The target was the bacterial glycine cleavage system H protein, a small lipoyl carrier.

Target sequence: MEKRYTQTHEWIALNESGSEGTVGITDFAQKEVTDVVFVELPKIGKRVPKGGEAAIIESVKAAFSIYAPMGGSVIAGNQALDSNPALLNQDPLGQGWIFRLKLDDPTEFSSLMDEKAYNAYLSDGGGQPGHG

Starting minibinder, 67 residues: QRLRFEEESVIEYSAFAPEESRRIERIIDRLIEAQRRGDAPAANALKREFRRLRKLYTARARRRAAQ

This is the structural model for those sequences.
């Protein structure tokens, strides 16, 4: 399944119908987060706009807000992260998925970076904060 | 230098008061050990304590930064 990416290092992949999205963090992001100790999953039914805070990752050094790449309502959180948060470090693009959304507007997917654009963004120092 | 994450999206535990940072560090160490042992009740209790204190210490740190 094709993933698309945000400037804040989330990925989203749509199901076959395009009505639902699975969200996680990139390999670049999990390296910057370092060892994950636990994840605050969103509650099922929570509504989040595109760019809204949906989850929080707690690492050994800091807490990191995870933003929704597309707007929708939460339909699932990855319960495996409750007992094994290291999945975020070990398999961020697969088993380390964080939450799923029922999407309000599937056309928002086309506005996100594809893999080529995201890799170019990383090469241009895309990890830099916006105020430097 | 700022990290590639947005500044408001990252709350570093080192921004807390020194005693608060040390307390968070000790809870994290205990949480990691409980997770390694598979002790779900201990891990869950530590997560609740950590979450409560992290929120409290974050609010204090933000008030200090604002004034």
């Amino acid at each position: 399944m094709e993933k698309r990416y945000t400037q804040t290092h989330e990925w989203i992949a749509l199901n076959e119908s395009g009505s639902e999205g699975t969200v996680g963090i990139t390999d670049f992001a999990q390296k910057e987060v370092t060892d994950v100790v636990f994840v605050e999953l969103p509650k099922i039914g929570k509504r989040v706009p595109k760019g809204g805070e949906a989850a929080i990752i707690e690492s050994v050094k800091a807490a990191f807000s995870i933003y929704a790449p597309m707007g929708g309502s939460v339909i699932a959180g990855n319960q495996a992260l409750d007992s094994n948060p290291a999945l975020l470090n070990q398999d961020p693009l697969g088993q380390g998925w964080i939450f799923r959304l029922k999407l309000d507007d599937p056309t928002e997917f086309s506005s996100l970076m594809d893999e080529k654009a995201y890799n170019a963004y990383l090469s241009d120092g895309g990890g830099q904060p916006g105020h430097g | 230098q700022r990290l590639r994450f947005e500044e408001e999206s990252v709350i570093e535990y080192s921004a807390f008061a020194p005693e608060e940072s040390r307390r968070i560090e000790r809870i994290i160490d205990r949480l990691i050990e409980a997770q390694r042992r598979g002790d779900a009740p201990a891990a869950n209790a530590l997560k609740r304590e950590f979450r409560r204190l992290r929120k409290l210490y974050t609010a204090r740190a933000r008030r200090r930064a604002a004034q």

The site lay mainly on the target's strands, taking in hydrophobic V37 and F38, acidic E40 and E58, and the stretch from S59 through a loop to Y67. In the starting design, binder S9, I11 and Y13 paired backbone to backbone with that stretch, while two binder helices covered the hydrophobic and acidic residues. All structures here were computed rather than measured, so every effect on binding is a prediction.

The E6Q/S9G variant improved predicted binding and became the working design. In the binder's opening loop, Q6 gave up a marginal contact with target T8, while G9 kept the backbone hydrogen bond to target S65 but no longer rested against Y67. Binder I32 also eased off target V37. These losses did not explain the gain, and neither substitution was tested alone.

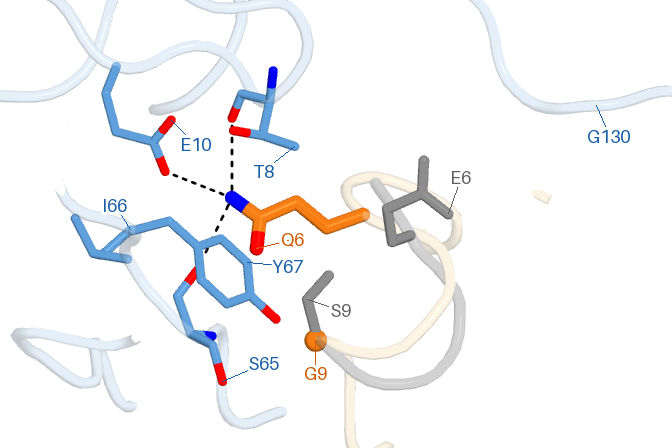
E6Q/S9G near target T8, S65 and Y67, with old side chains gray, new ones orange and target residues blue. In every panel, a dashed line is a polar contact in that particular model; the description keeps to bonds found in a majority of the models.

The I11W variant was predicted to bind less strongly than the working design. Binder I11, in the short strand, had hydrogen-bonded through its backbone to target A63, and with tryptophan no reliable pose emerged. The bulky ring may have suited this pairing less well than strand-favoring, β-branched isoleucine.

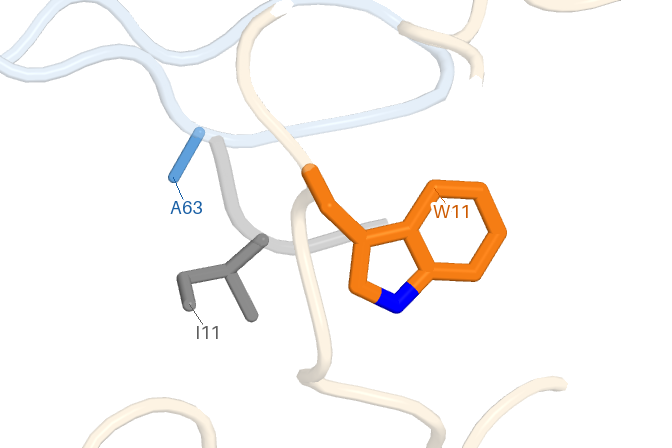
I11W laid onto the earlier pose, beside target A63.

The modelled complex with E8R/I11L was less tight than with the working design. Binder loop residue 8 lost its faint contact with target Y67, and L11 lost the backbone bond to target A63. The binder shifted, breaking the hydrogen bonds from its Y13 to target E58 and from its K47 to target D82. Leucine may have unsettled the strand, though its effect was not isolated.

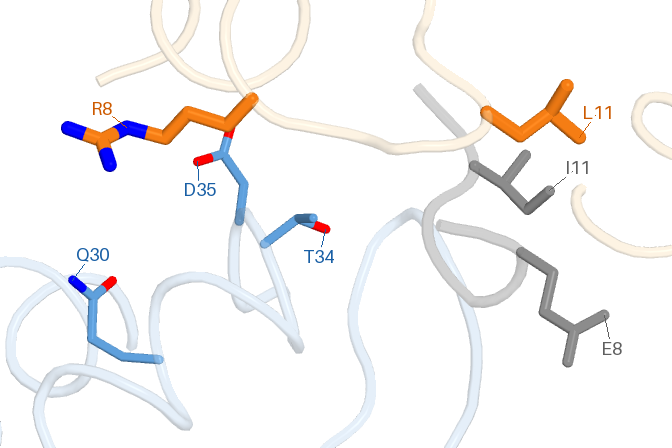
E8R/I11L near target Q30, T34 and D35, with the old binder laid onto the new pose.

The R2M variant was computed to be neither stronger nor weaker, and was not kept. Arginine and methionine alike only grazed target E32 from the binder's opening loop. Binder I32 regained its packing against target V37, without evident benefit.

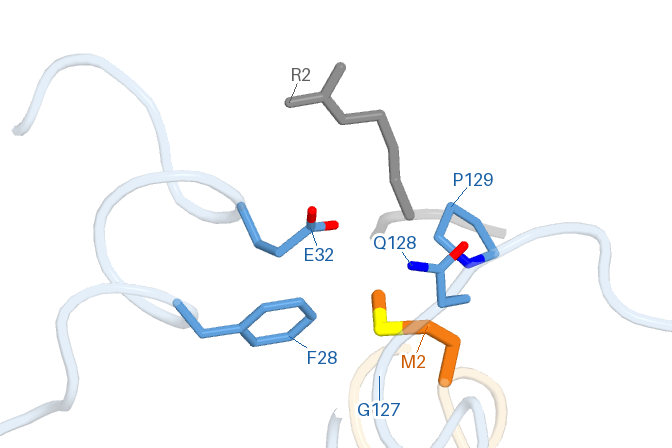
R2M near target F28 and E32, with the old binder laid onto the new pose.

Carrying R54I, the binder was expected to attach less firmly. R54, on its second helix, had formed salt bridges with target E40 and E58. Isoleucine still touched E58 but offered no charge, and binder Y13 lost its hydrogen bond to that glutamate. This acidic patch appeared to need a positive partner.

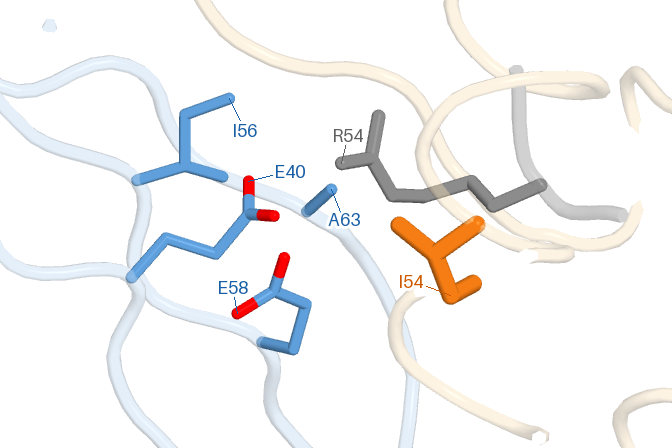
R54I beside target E40, I56, E58 and A63.

Grafting L3E/Y13R onto the working design loosened its predicted grip. Binder position 3 made no lasting contact either way. Y13, just past the binder's strand, had lain along target V60 to A63 and hydrogen-bonded to E58 and the nearby backbone, whereas arginine kept only the V60 contact. The pose moved, and new contacts, including a salt bridge from binder R51 to target E58, apparently could not make up for lost pairing with target A63 and S65.

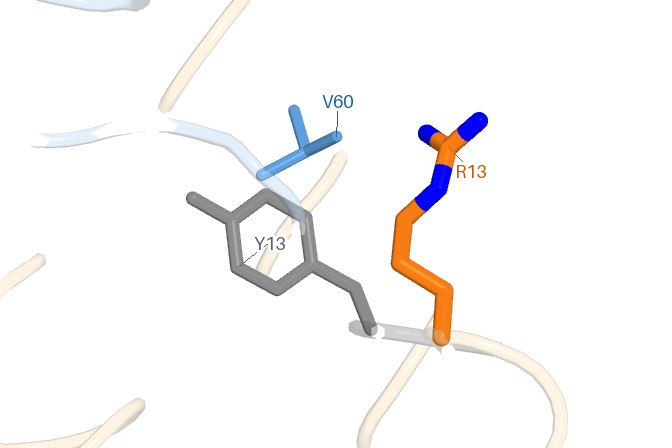
Y13R beside target V60, with the old binder laid onto the new pose.

The I11P/K47V variant sharply reduced predicted binding and could not be placed with confidence. Proline lacks the amide hydrogen used in strand pairing, here with target A63. Valine was probably too short to replace binder K47, which had reached from the second helix across target F38 to the backbone of D82. Either could have been responsible.

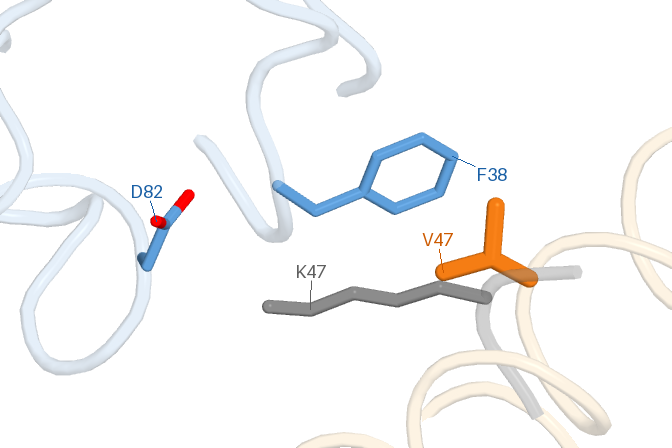
K47V beside target F38 and D82.

The L3W/R54G variant probably bound far less strongly, according to the prediction, and its pose was uncertain. Binder L3 had no stable contact to lose. Glycine at 54 removed the side chain that bridged target E40 and E58 and may also have destabilized the helix, although a cost from tryptophan could not be excluded.

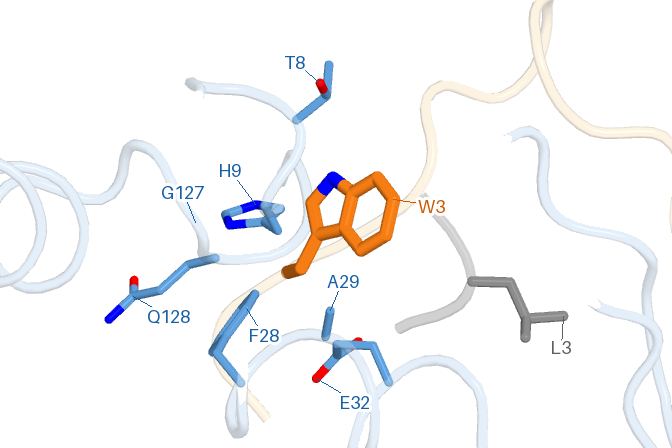
L3W laid onto the earlier pose, near target H9, F28 and E32.

The complex with E8I/G9T was computed to be less tight than with the working design. Binder E8 had only brushed target Y67, while G9 had bonded to the backbone of target S65. Adjacent β-branched residues may have constrained the loop entering the strand, but there was no dependable pose to check this against.

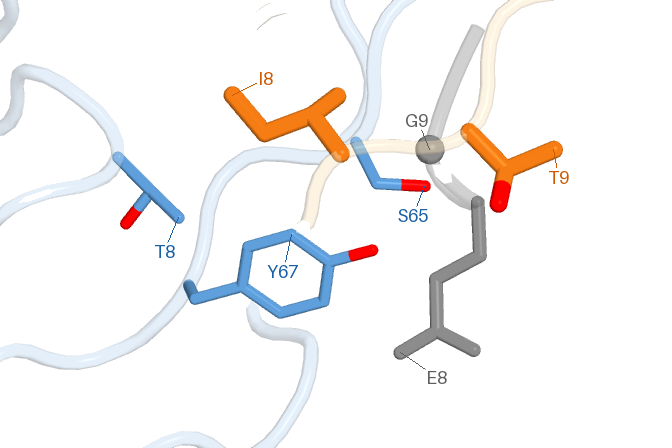
E8I/G9T near target T8, S65 and Y67.

Built from the working design, Q6A/Y13F was by far the weaker predicted binder, with no settled pose. Binder Q6 had made no persistent contact. Phenylalanine kept the ring of Y13 but lacked the hydroxyl needed to hydrogen-bond to target E58. That suggested a ring alone was insufficient, though Q6A may have contributed.

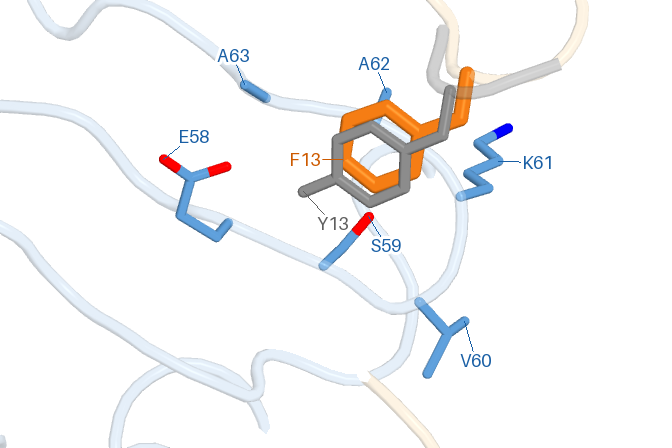
Y13F beside target residues E58 to A63.

With I28R/I32L, the binder was expected to hold on less firmly. On its first helix, I28 had touched target V37 and V60, and arginine kept only V37, against which L32 now also packed. Binder Y13 lost its bond to the backbone of target S59, and binder R51 left target F38. A charged side chain may have been a poor match for the valines.

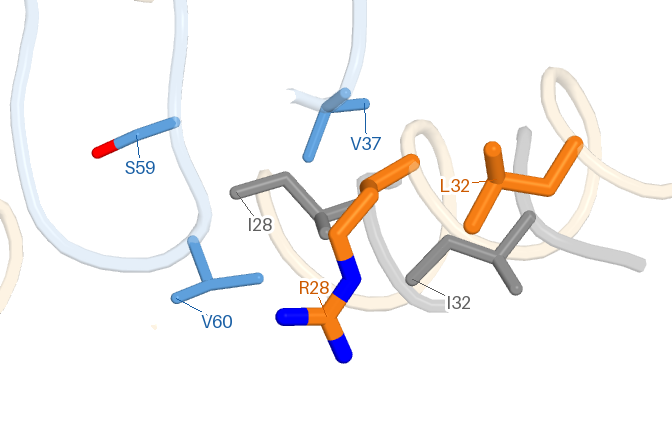
I28R/I32L beside target V37, S59 and V60.

Adding I11Y/L31I to the working design weakened its modelled grip and left the pose unresolved. Binder I11 had paired with target A63, and L31, on the first helix, had covered target V37 and F38. The result echoed the earlier aromatic substitution at 11, but altered branching at 31 could also have disturbed packing.

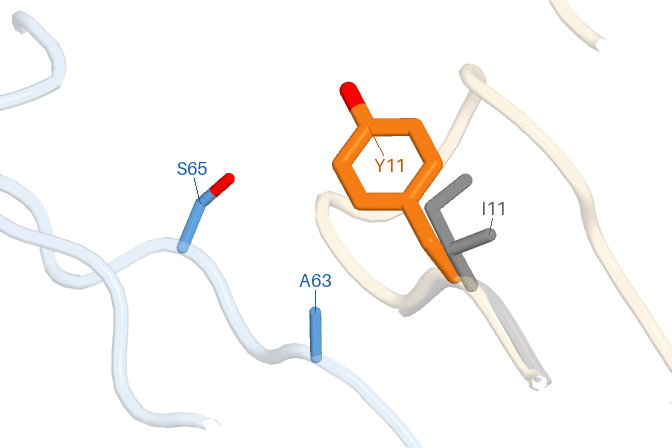
I11Y beside target A63 and S65.

The Q1I variant reduced predicted binding. The glutamine at the binder's N-terminus had no consistent partner on the target, and the variant gave no trustworthy pose, so the contacts offered no explanation.

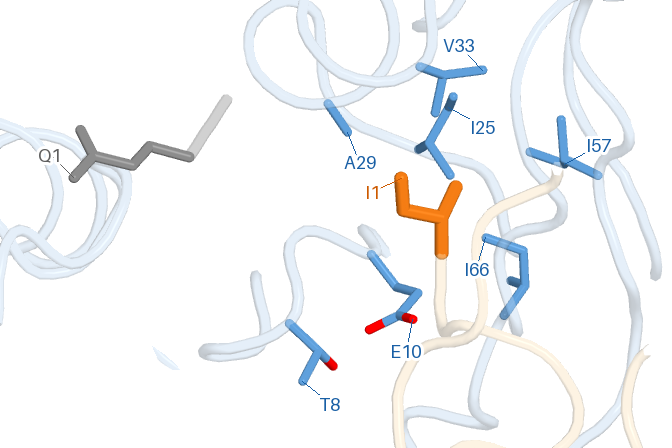
Q1I laid onto the earlier pose, near target T8, E10 and A29.

The G9S/I11W variant was predicted to bind less strongly. In a shifted pose, the backbone bonds to target S65 and A63 were gone: binder S9 leaned on target A62, and W11 scarcely reached target K61. Binder Y13 also lost its bonds to target E58 and S59. Tryptophan at 11 was thus disfavored with either glycine or serine at 9.

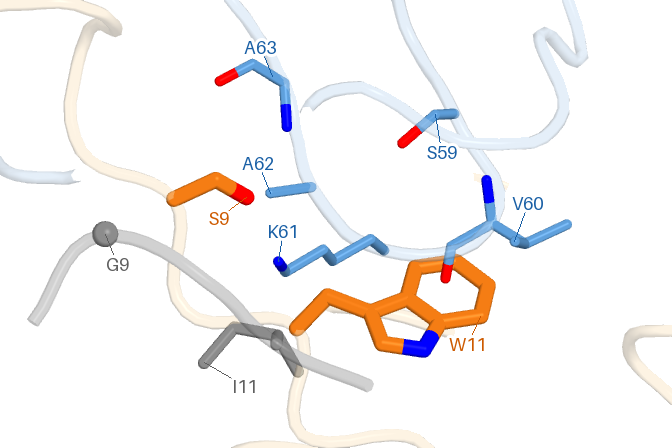
G9S/I11W near target K61, A62 and A63, with the old binder laid onto the new pose.

The modelled complex with R2E/R51K was much tighter, and this variant became the working design. Binder E2 dropped the glancing contact with target E32. On the second helix, K51 lay against target F38 and E40 as arginine had, but without the salt bridge to E40. The contacts did not account for so large a gain.

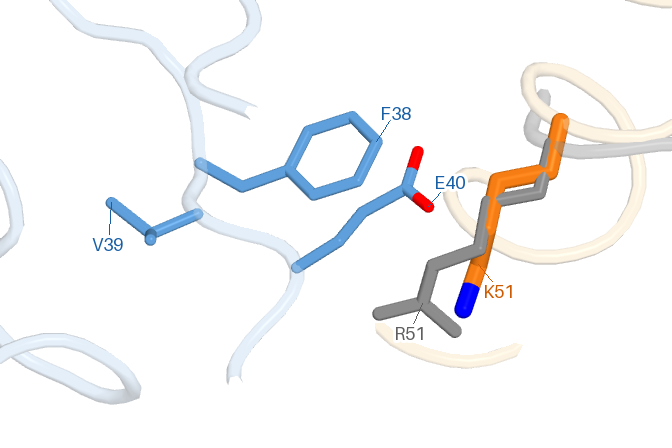
R51K beside target F38, V39 and E40.

The E2R reversion, made from the new working design, was neither stronger nor weaker in the prediction, so E2 stayed. Neither residue engaged the target steadily from this loop position. Because the advantage survived with arginine restored, R51K was the likely source of the preceding gain.

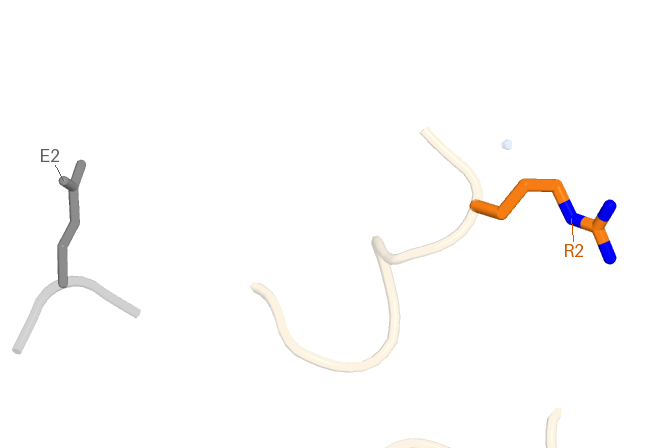
E2R, with the old binder laid onto the new pose and no target residue close enough to draw.

Carrying I11M/R54Y, the binder was expected to attach far less firmly, and no convincing pose was found. Methionine removed β-branching from the strand opposite target A63, and tyrosine could not form arginine's salt bridges with target E40 and E58. Both positions had been sensitive to single substitutions, so both may have contributed.

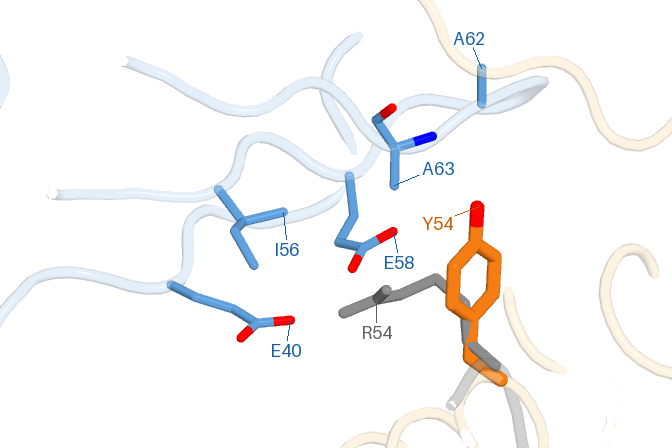
R54Y laid onto the earlier pose, near target E40, E58 and A63.

Grafting E25Y onto the working design improved its predicted grip, and the substitution was kept. E25, on the binder's first helix, had made no sustained contact, whereas tyrosine just reached target V60. It may have added a little hydrophobic cover or removed an unhelpful charge near an acidic target, but so light a contact was thin evidence.

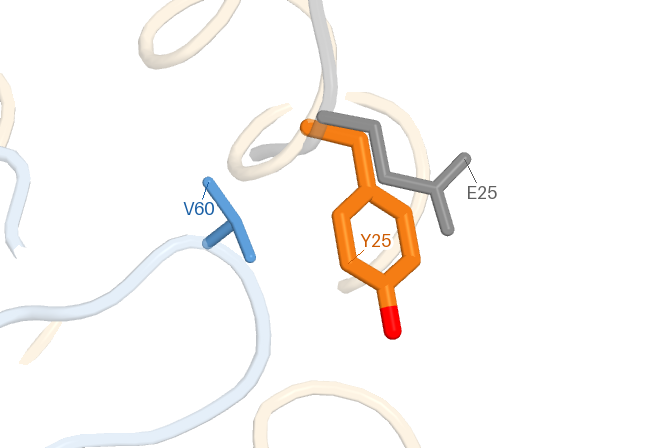
E25Y beside target V60.

The best design overall was therefore R2E/E6Q/S9G/E25Y/R51K. It had a confidently modelled interface and was predicted to bind far better than the start.

Final sequence: QELRFQEEGVIEYSAFAPEESRRIYRIIDRLIEAQRRGDAPAANALKREFKRLRKLYTARARRRAAQ

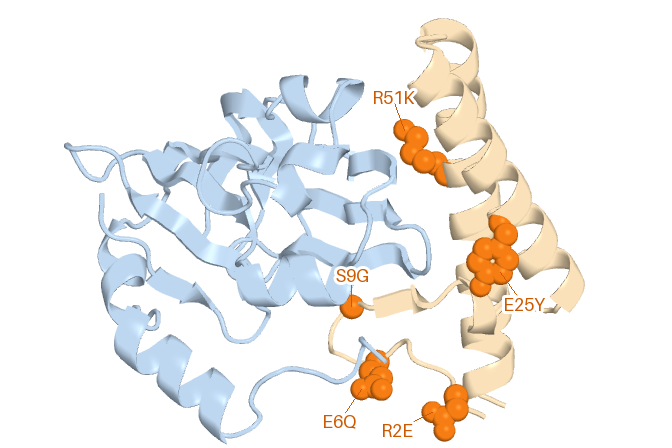
The final complex, with the target pale blue, the binder pale orange and side chains that differ from the start as orange spheres.

The predictions favored a binder that paired its backbone with target S65, A63 and K61 through positions 9, 11 and 13, with V10 resting on target F64. Glycine at 9, introduced together with Q6, fared best, as did isoleucine at 11. Position 13 favored tyrosine, apparently for both a ring to lie along the target loop and a hydroxyl to reach target E58.

On the binder's second helix, the models preferred arginine at 54 to bridge target E40 and E58, and lysine over arginine at 51, with K47 and F50 against target F38. On the first helix, the best design kept aliphatic I28, L31 and I32 over target V60, F38 and V37, bonded Q35 to the V37 backbone, and placed tyrosine at 25. V10, Q35 and F50 were never varied. The clearest things to avoid were tryptophan at 11 and an uncharged residue at 54. Every other replacement of I11, both replacements of Y13, threonine at 9 and arginine at 28 also accompanied weaker predicted binding, though always alongside another substitution. Isoleucine at 1 was disfavored too, for reasons the contacts did not reveal.